Engineer: The target is Protein yippee-like, from Mesangiospermae: MGRLFVITLEGSIYKCKHCQTHFSLADHIISKSFHCSHGRAYLFDKVVNVTVGAKEERMMMTGMHTVVDIFCVGCGSIVGWKYEAAHDKSQKYKEGKFILERFKVAGPDGSLYTVSHDDELGSDDEP

The starting antibody Fv, with VH and VL each numbered sequentially, is: VH: QITLKESGPTLVKPTQTLTLTCTFSGFSISSYGFGASWIRQPPGKALEWLASIFLTDRKFYNPSLKSRLTVTKDTSKNQVVLTMTNMDPVDTATYYCARSFGGPLDYWGQGTLVTVSS VL: DIQMTQSPSSLSTSVGDRVTITCRASQDITYDLAWYQQKPGKAPKLLIYDATSLQSGVASRFSGSGSGTDFTFTISSLQPEDVATYFCQQYNSYPYTFGQGTKLEIK

Computed backbone of the complex, before any changes:
Amino acid sequence: MGRLFVITLEGSIYKCKHCQTHFSLADHIISKSFHCSHGRAYLFDKVVNVTVGAKEERMMMTGMHTVVDIFCVGCGSIVGWKYEAAHDKSQKYKEGKFILERFKVAGPDGSLYTVSHDDELGSDDEP
Amino acid sequence: QITLKESGPTLVKPTQTLTLTCTFSGFSISSYGFGASWIRQPPGKALEWLASIFLTDRKFYNPSLKSRLTVTKDTSKNQVVLTMTNMDPVDTATYYCARSFGGPLDYWGQGTLVTVSS
Amino acid sequence: DIQMTQSPSSLSTSVGDRVTITCRASQDITYDLAWYQQKPGKAPKLLIYDATSLQSGVASRFSGSGSGTDFTFTISSLQPEDVATYFCQQYNSYPYTFGQGTKLEIK
């Protein structure tokens, strides 16, 4: 494996809460209506500074998808997943897009995810 | 299939430098999500995190010991190395290496007891 | 530093009993908590990560719950092979810290 370069973003940054590695910008959010087992998750058009794991098929709220886990390059934290394929035609807009789990990231103004009652019933996926 | 093994001296004299090597088998330390941590456990006491090193060569150290610790990795040997200077009898402990994915430690070596004594 | 307070420090119960161990963080750590099992003479083994997620290959009788500052580890039906010391660990912030452990024995 060659040398990994860490990209520095400018703007309204979402970043690893553990090591501050930059992942994406607020402008790249496609949807805030997704979930993971630990609460809310955001679908992003573009995410940087992650490595991808092995392909897995997962039955999600909206059907079968092929996904890879994504890992922070700075600390190895599993921070979400990337959609590789959607089985259902209506879900193909997700392909190539990234989920960041909100409890794994800090928002643009340093905001941290606060656990609430509304987040207790998370299952992976939606829209 | 994934195993980690600590190697190094089991007896060290006060003021000497300890060097421990963690050898990974069944997993490349260049793989996605790689991280490794060193943890020690004094006899009868809680585990204490020492240092971590990650894929991009980012390193984190316990602040109480930072001046004494160095962690490095050698990709060609699939090894992670801890160096701890100025050893003292209070540093007597079992030293573990473990694979990290962020903070959780999913595979541990068997540990090596290091005794610091005159 | 985030202090992890674990209770009880030891526990003796019967095979088949439900076992509950708690861990309290000195500040909000969201879900950044893991549970480990350590058998005598052996290295720790990861059971639960992110407070509630079962590690691959770990028996389903083990579970974790909680968030924020209060966390619970449960063995639904104690088995003879579960005799061990159990530890929690926070990884919300550096330095990463561990609970003092709970020694579990069978009556």

Analyst: All structures and binding outcomes here are computed predictions, not laboratory measurements.

Engineer: The first trial pairs VH G102S with VL D32Y. The CDR-H3 glycine makes backbone hydrogen bonds with target C75 and G76, while the CDR-L1 aspartate salt-bridges target K17 and hydrogen-bonds to H18. Is this an upgrade?

Analyst: No, it's a large predicted downgrade. The pose shifts, though the serine still bonds to both partners. The tyrosine lies against target K17, H18 and F103 but cannot form the salt bridge. That loss may matter, although either replacement could be responsible.

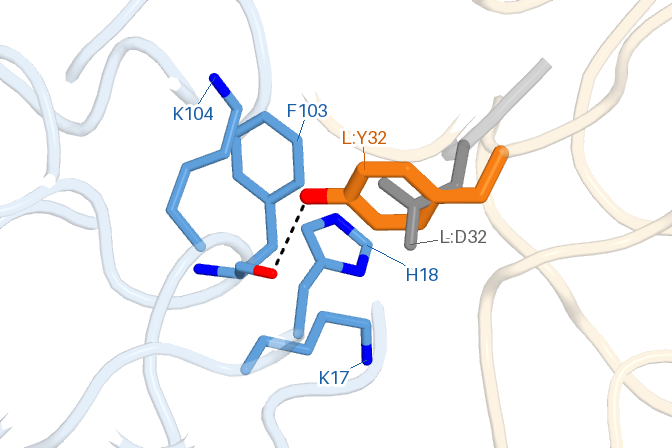
VL D32Y beside target K17, H18, F103 and K104, with the old side chain gray, the new orange and the target blue. Throughout, dashed lines are the polar contacts of just the one model drawn; the discussion ignores those that don't recur across predictions.

Engineer: Next, VH G102E replaces that glycine, and VL Y94N replaces a CDR-L3 tyrosine grazing target H18. Which binds more strongly, variant or parent?

Analyst: The parent, by a wide predicted margin. The variant has no reliable pose, so contacts cannot explain the result.

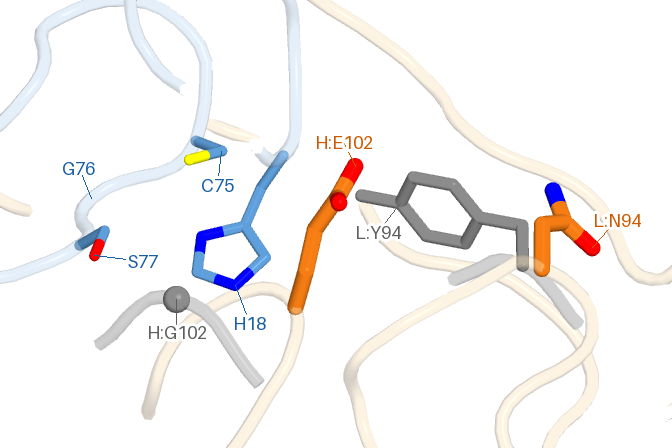
VH G102E and VL Y94N laid onto the parent's pose, near target H18, C75, G76 and S77.

Engineer: VL T30 hydrogen-bonds to target K17, and the backbone of VL Y91 to target H18. Do VL T30Y and Y91Q disrupt association?

Analyst: Yes, modelled association weakens. The new tyrosine only brushes target Y113, and the glutamine hardly reaches H18. Losing both hydrogen bonds is a plausible cause.

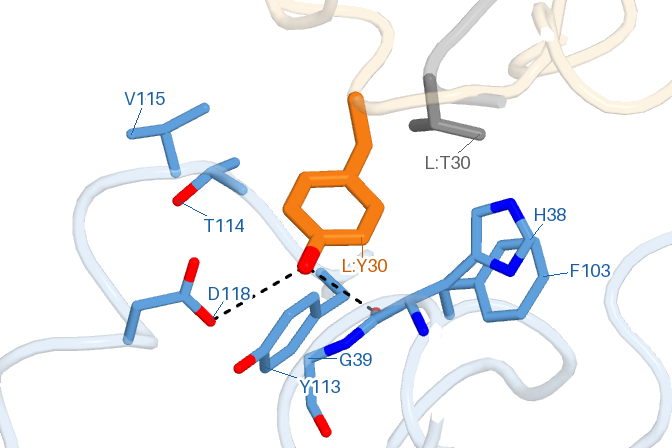
VL T30Y with target H38, F103, Y113 and V115.

Engineer: Consider VH G102W and VL T30V, replacing the glycine bonded to target C75 and G76 and the threonine bonded to K17. Improvement or liability?

Analyst: A serious predicted liability, with no dependable placement. Tryptophan may crowd a close backbone approach, and valine lacks threonine's hydroxyl, but their effects cannot be separated.

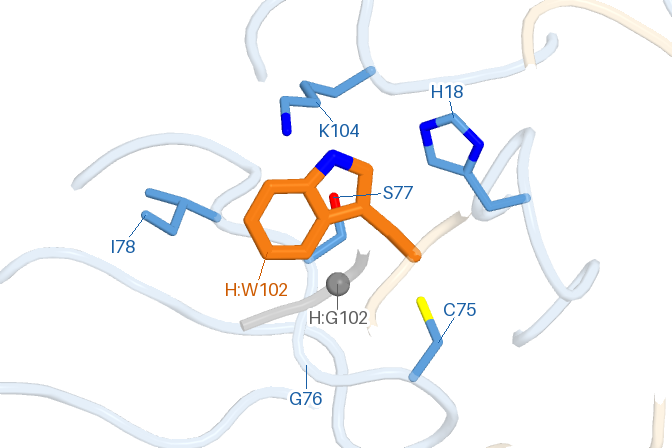
VH G102W with target C75, G76, S77 and I78.

Engineer: In CDR-L2, VL D50 salt-bridges target K104, rests against H38 and F103, and bonds to H38 through its backbone. Is VL D50N an upgrade or a downgrade?

Analyst: A predicted upgrade, and it becomes the parent. Asparagine keeps only the backbone bond, but VL D32 takes over the bridge to target K104. New backbone bonds join VH G102 to target I78 and VL N92 to target H18. In this setting, removing one of two nearby negative charges may let the loops settle better.

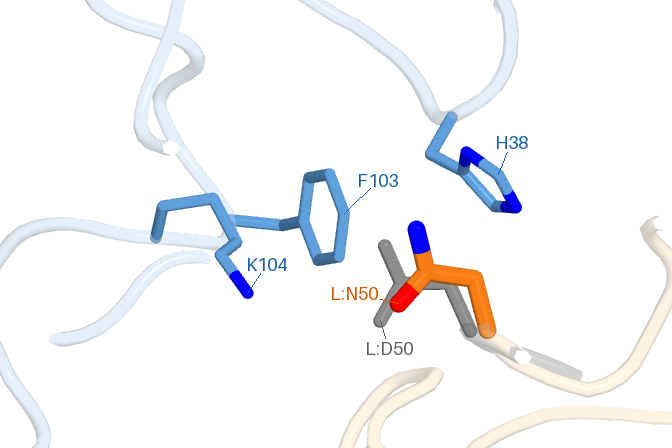
VL D50N with target H38, F103 and K104.

Engineer: VH F54, in CDR-H2, lies against target G74 and C75. Does VH F54Y improve recognition?

Analyst: No, predicted recognition is about the same, so the parent stays. Tyrosine covers the same residues, suggesting that the ring does the work and the hydroxyl adds little.

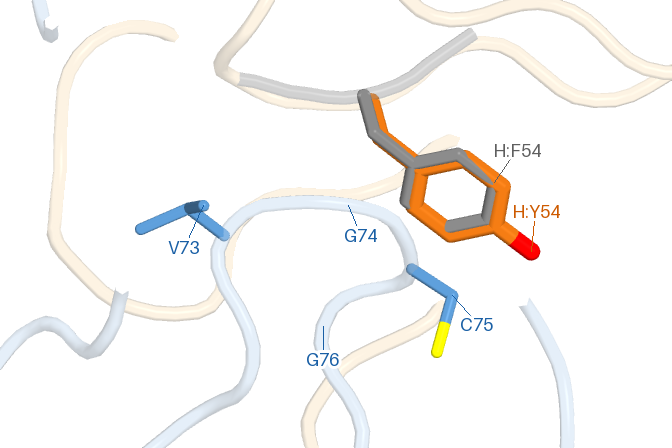
VH F54Y with target V73, G74, C75 and G76.

Engineer: VH R58, also in CDR-H2, touches target C19 and bonds to its backbone, while VL T30 bonds to target K17. Is VH R58Q with VL T30S an upgrade?

Analyst: Yes, it's a predicted upgrade, and both carry forward. Glutamine just skims target C19 and Q20, and serine meets Y113. The pose shifts: VH Y32 leaves target V52, G53 and F71 for T51 and V73, and VH G33 pairs backbones with target V73. This reseating may explain the gain, though neither replacement is isolated.

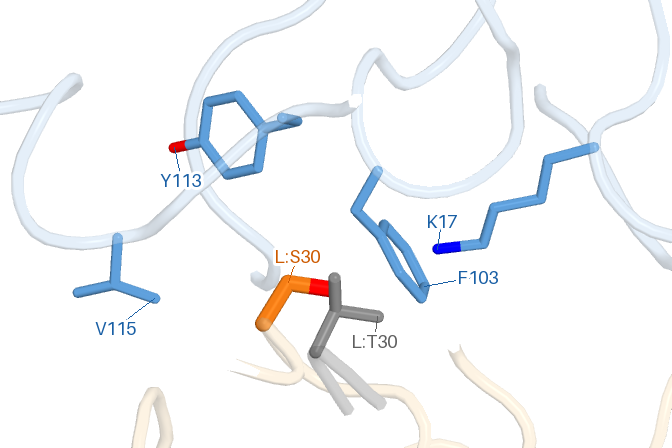
VL T30S with target K17, F103, Y113 and V115.

Engineer: VH F101, in CDR-H3, now rests on target G76. How does VH F101M rank against the parent?

Analyst: They look equivalent in predicted binding, and the parent stays. Methionine only grazes target C75, G76 and S77, so the ring seems dispensable.

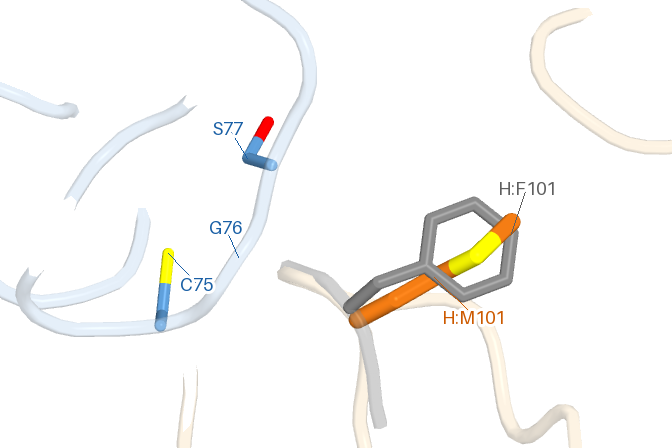
VH F101M with target C75, G76 and S77.

Engineer: VL Y31 nestles against target H38, F103 and V115, whereas VL S53 scarcely meets target H38. Do VL Y31M and S53N disrupt association?

Analyst: Yes, predicted association suffers badly. Methionine retains only target H38, and asparagine finds no steady partner. The bonds from VH L55 to target G74 and VL N50 to target H38 also vanish. Losing a broad ring that spans three residues is the likelier cause, though unproven.

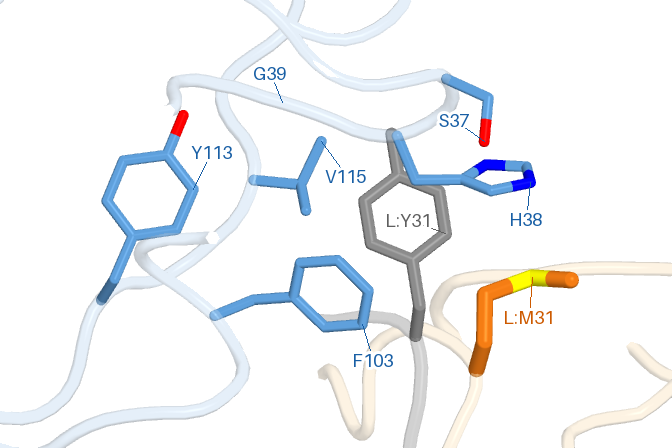
VL Y31M with target H38, F103, Y113 and V115.

Engineer: VH F54 now touches target C19 and C75, and VH G102 pairs backbones with target C75. Does VH F54Y with G102V improve binding, or is it a liability?

Analyst: It's a major predicted liability, and no trustworthy pose emerges. Since VH F54Y alone is neutral on an earlier parent, suspicion falls on valine, whose branched side chain may not fit where glycine does.

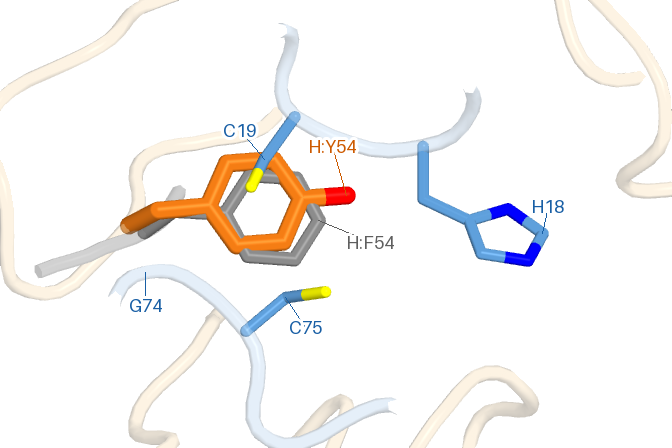
VH F54Y with target H18, C19, G74 and C75.

Engineer: Now VL Y31M comes with VL Y94F. The former tyrosine contacts target H38, F103 and V115, and the latter bonds to the backbone of target H18. Upgrade or downgrade?

Analyst: A steep predicted downgrade. Methionine holds no lasting contact, and phenylalanine, lacking the hydroxyl, merely brushes target H18. Both variants containing VL Y31M fare poorly, which implicates it, although the lost hydrogen bond could contribute here.

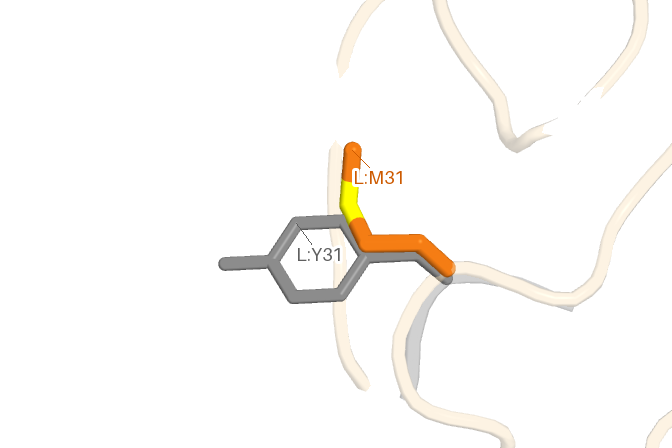
VL Y31M with the parent laid onto the new pose, and no target residue close enough to draw.

Engineer: In CDR-H1, VH Y32 contacts target L4, T51 and V73 and bonds to the F5 backbone. VH F101 sits on target G76. Do VH Y32F and F101L improve recognition?

Analyst: No, computed recognition is essentially unaffected, and neither is kept. Both new side chains preserve the packing, so the lost bond to target F5 appears to matter little.

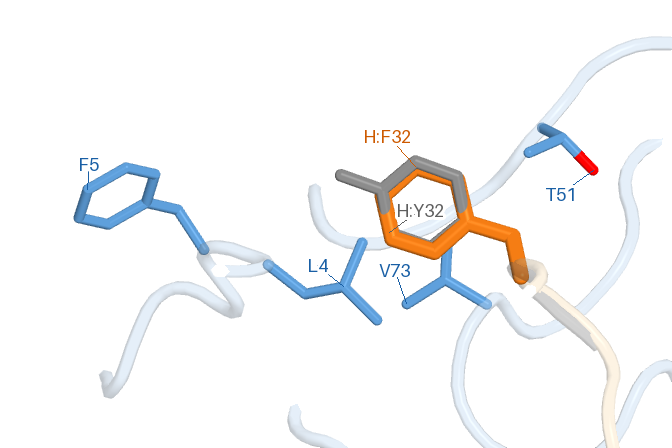
VH Y32F with target L4, F5, T51 and V73.

Engineer: VH S100 lightly touches target C75, while VL D32 salt-bridges target K17 and leans on F103. Is VH S100D with VL D32F an upgrade?

Analyst: No, it's a large predicted downgrade, with no settled pose. An aromatic ring again replaces the charged partner of target K17, which may be costly, but the new charge in CDR-H3 could also hurt.

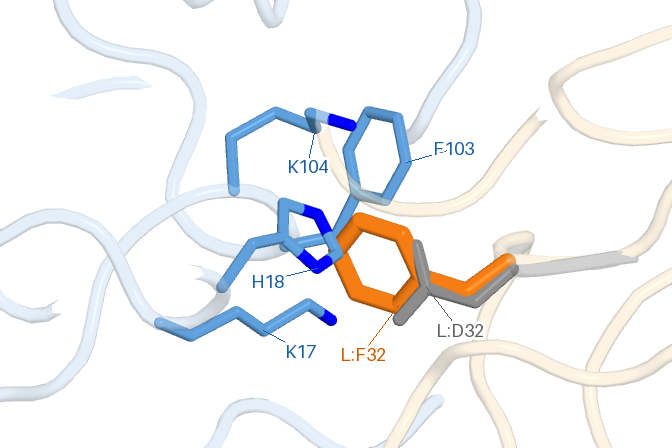
VL D32F laid onto the parent's pose, near target K17, H18, F103 and K104.

Engineer: Take VH F54Y alone on this parent, where phenylalanine contacts target C19 and C75. Which binds more strongly?

Analyst: Neither; the predictions look equivalent, and the parent stays. Tyrosine keeps both contacts, so the two rings again seem interchangeable.

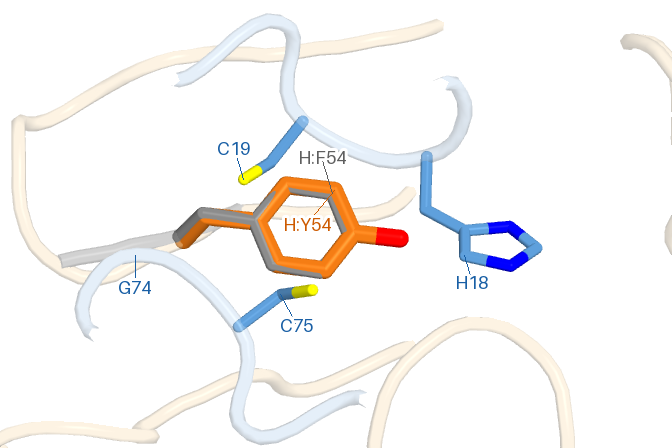
VH F54Y beside target H18, C19, G74 and C75.

Engineer: Pair VH F54Y, at that same contact, with VL N50D. The asparagine touches target F103 and bonds through its backbone to H38. Does the pair disrupt association?

Analyst: No, association is predicted to strengthen, and this becomes the parent. Tyrosine keeps the ring's contacts, aspartate regains packing against target H38 and the K104 salt bridge, and VL T52 bonds to target H38. Since VH F54Y alone is neutral, the aspartate or the combination likely accounts for the gain. The opposite replacement helps in an earlier trial, so the preference may depend on the shifted pose.

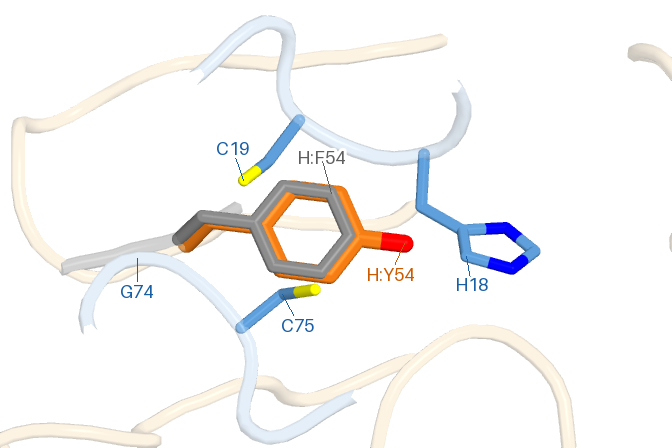
VH F54Y near target H18, C19, G74 and C75.

Engineer: VH F34, in CDR-H1, makes only glancing contact with target V73, G74 and C75. Is VH F34S an improvement or a liability?

Analyst: Neither; it's predicted to be neutral and is not kept. Serine still grazes target V73 and G74, suggesting that this side chain contributes little to the interface.

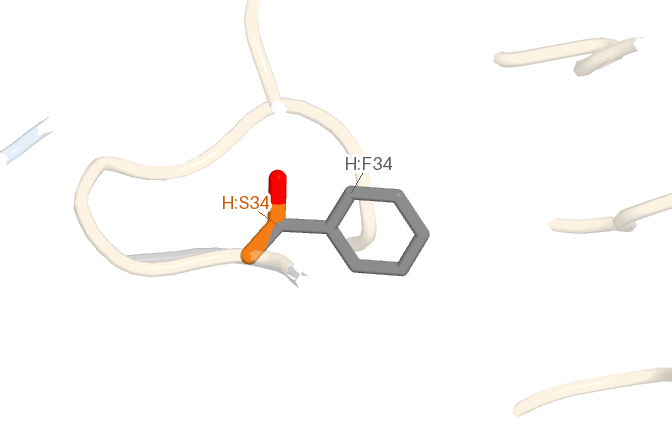
VH F34S, with no target residue close enough to draw.

Engineer: Which design is best overall?

Analyst: The one carrying VH F54Y, VH R58Q and VL T30S, with VL D50 restored. It has a confidently modelled interface and is predicted to bind far better than the start: VH: QITLKESGPTLVKPTQTLTLTCTFSGFSISSYGFGASWIRQPPGKALEWLASIYLTDQKFYNPSLKSRLTVTKDTSKNQVVLTMTNMDPVDTATYYCARSFGGPLDYWGQGTLVTVSS VL: DIQMTQSPSSLSTSVGDRVTITCRASQDISYDLAWYQQKPGKAPKLLIYDATSLQSGVASRFSGSGSGTDFTFTISSLQPEDVATYFCQQYNSYPYTFGQGTKLEIK

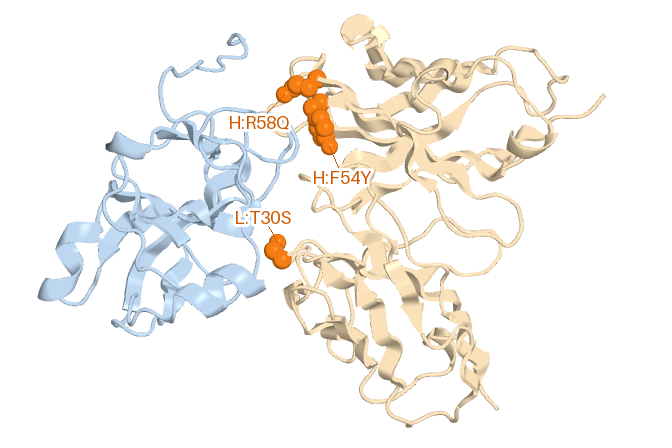
The whole final complex, with the target pale blue, the binder pale orange and side chains that differ from the start as orange spheres.

Engineer: What does this target want from a binder?

Analyst: The predictions favor close backbone pairing with target V73, G74 and C75, supplied by VH G33, L55 and G102. Around it they accept either phenylalanine or tyrosine at VH 32 and 54, and several hydrophobic side chains at VH 101. The smaller VH Q58 and VL S30 are favored as a pair.

On VL, they favor an aromatic Y31 across target H38, F103 and V115, and an acidic D32 facing target K17. In the final setting, they also favor acidic VL D50 facing target K104, while VL Y91, Y94 and Y96 surround target H18.

They argue against enlarging VH G102, putting a ring at VL 32 or replacing VL Y31 with methionine, though each of those warnings rests on paired replacements.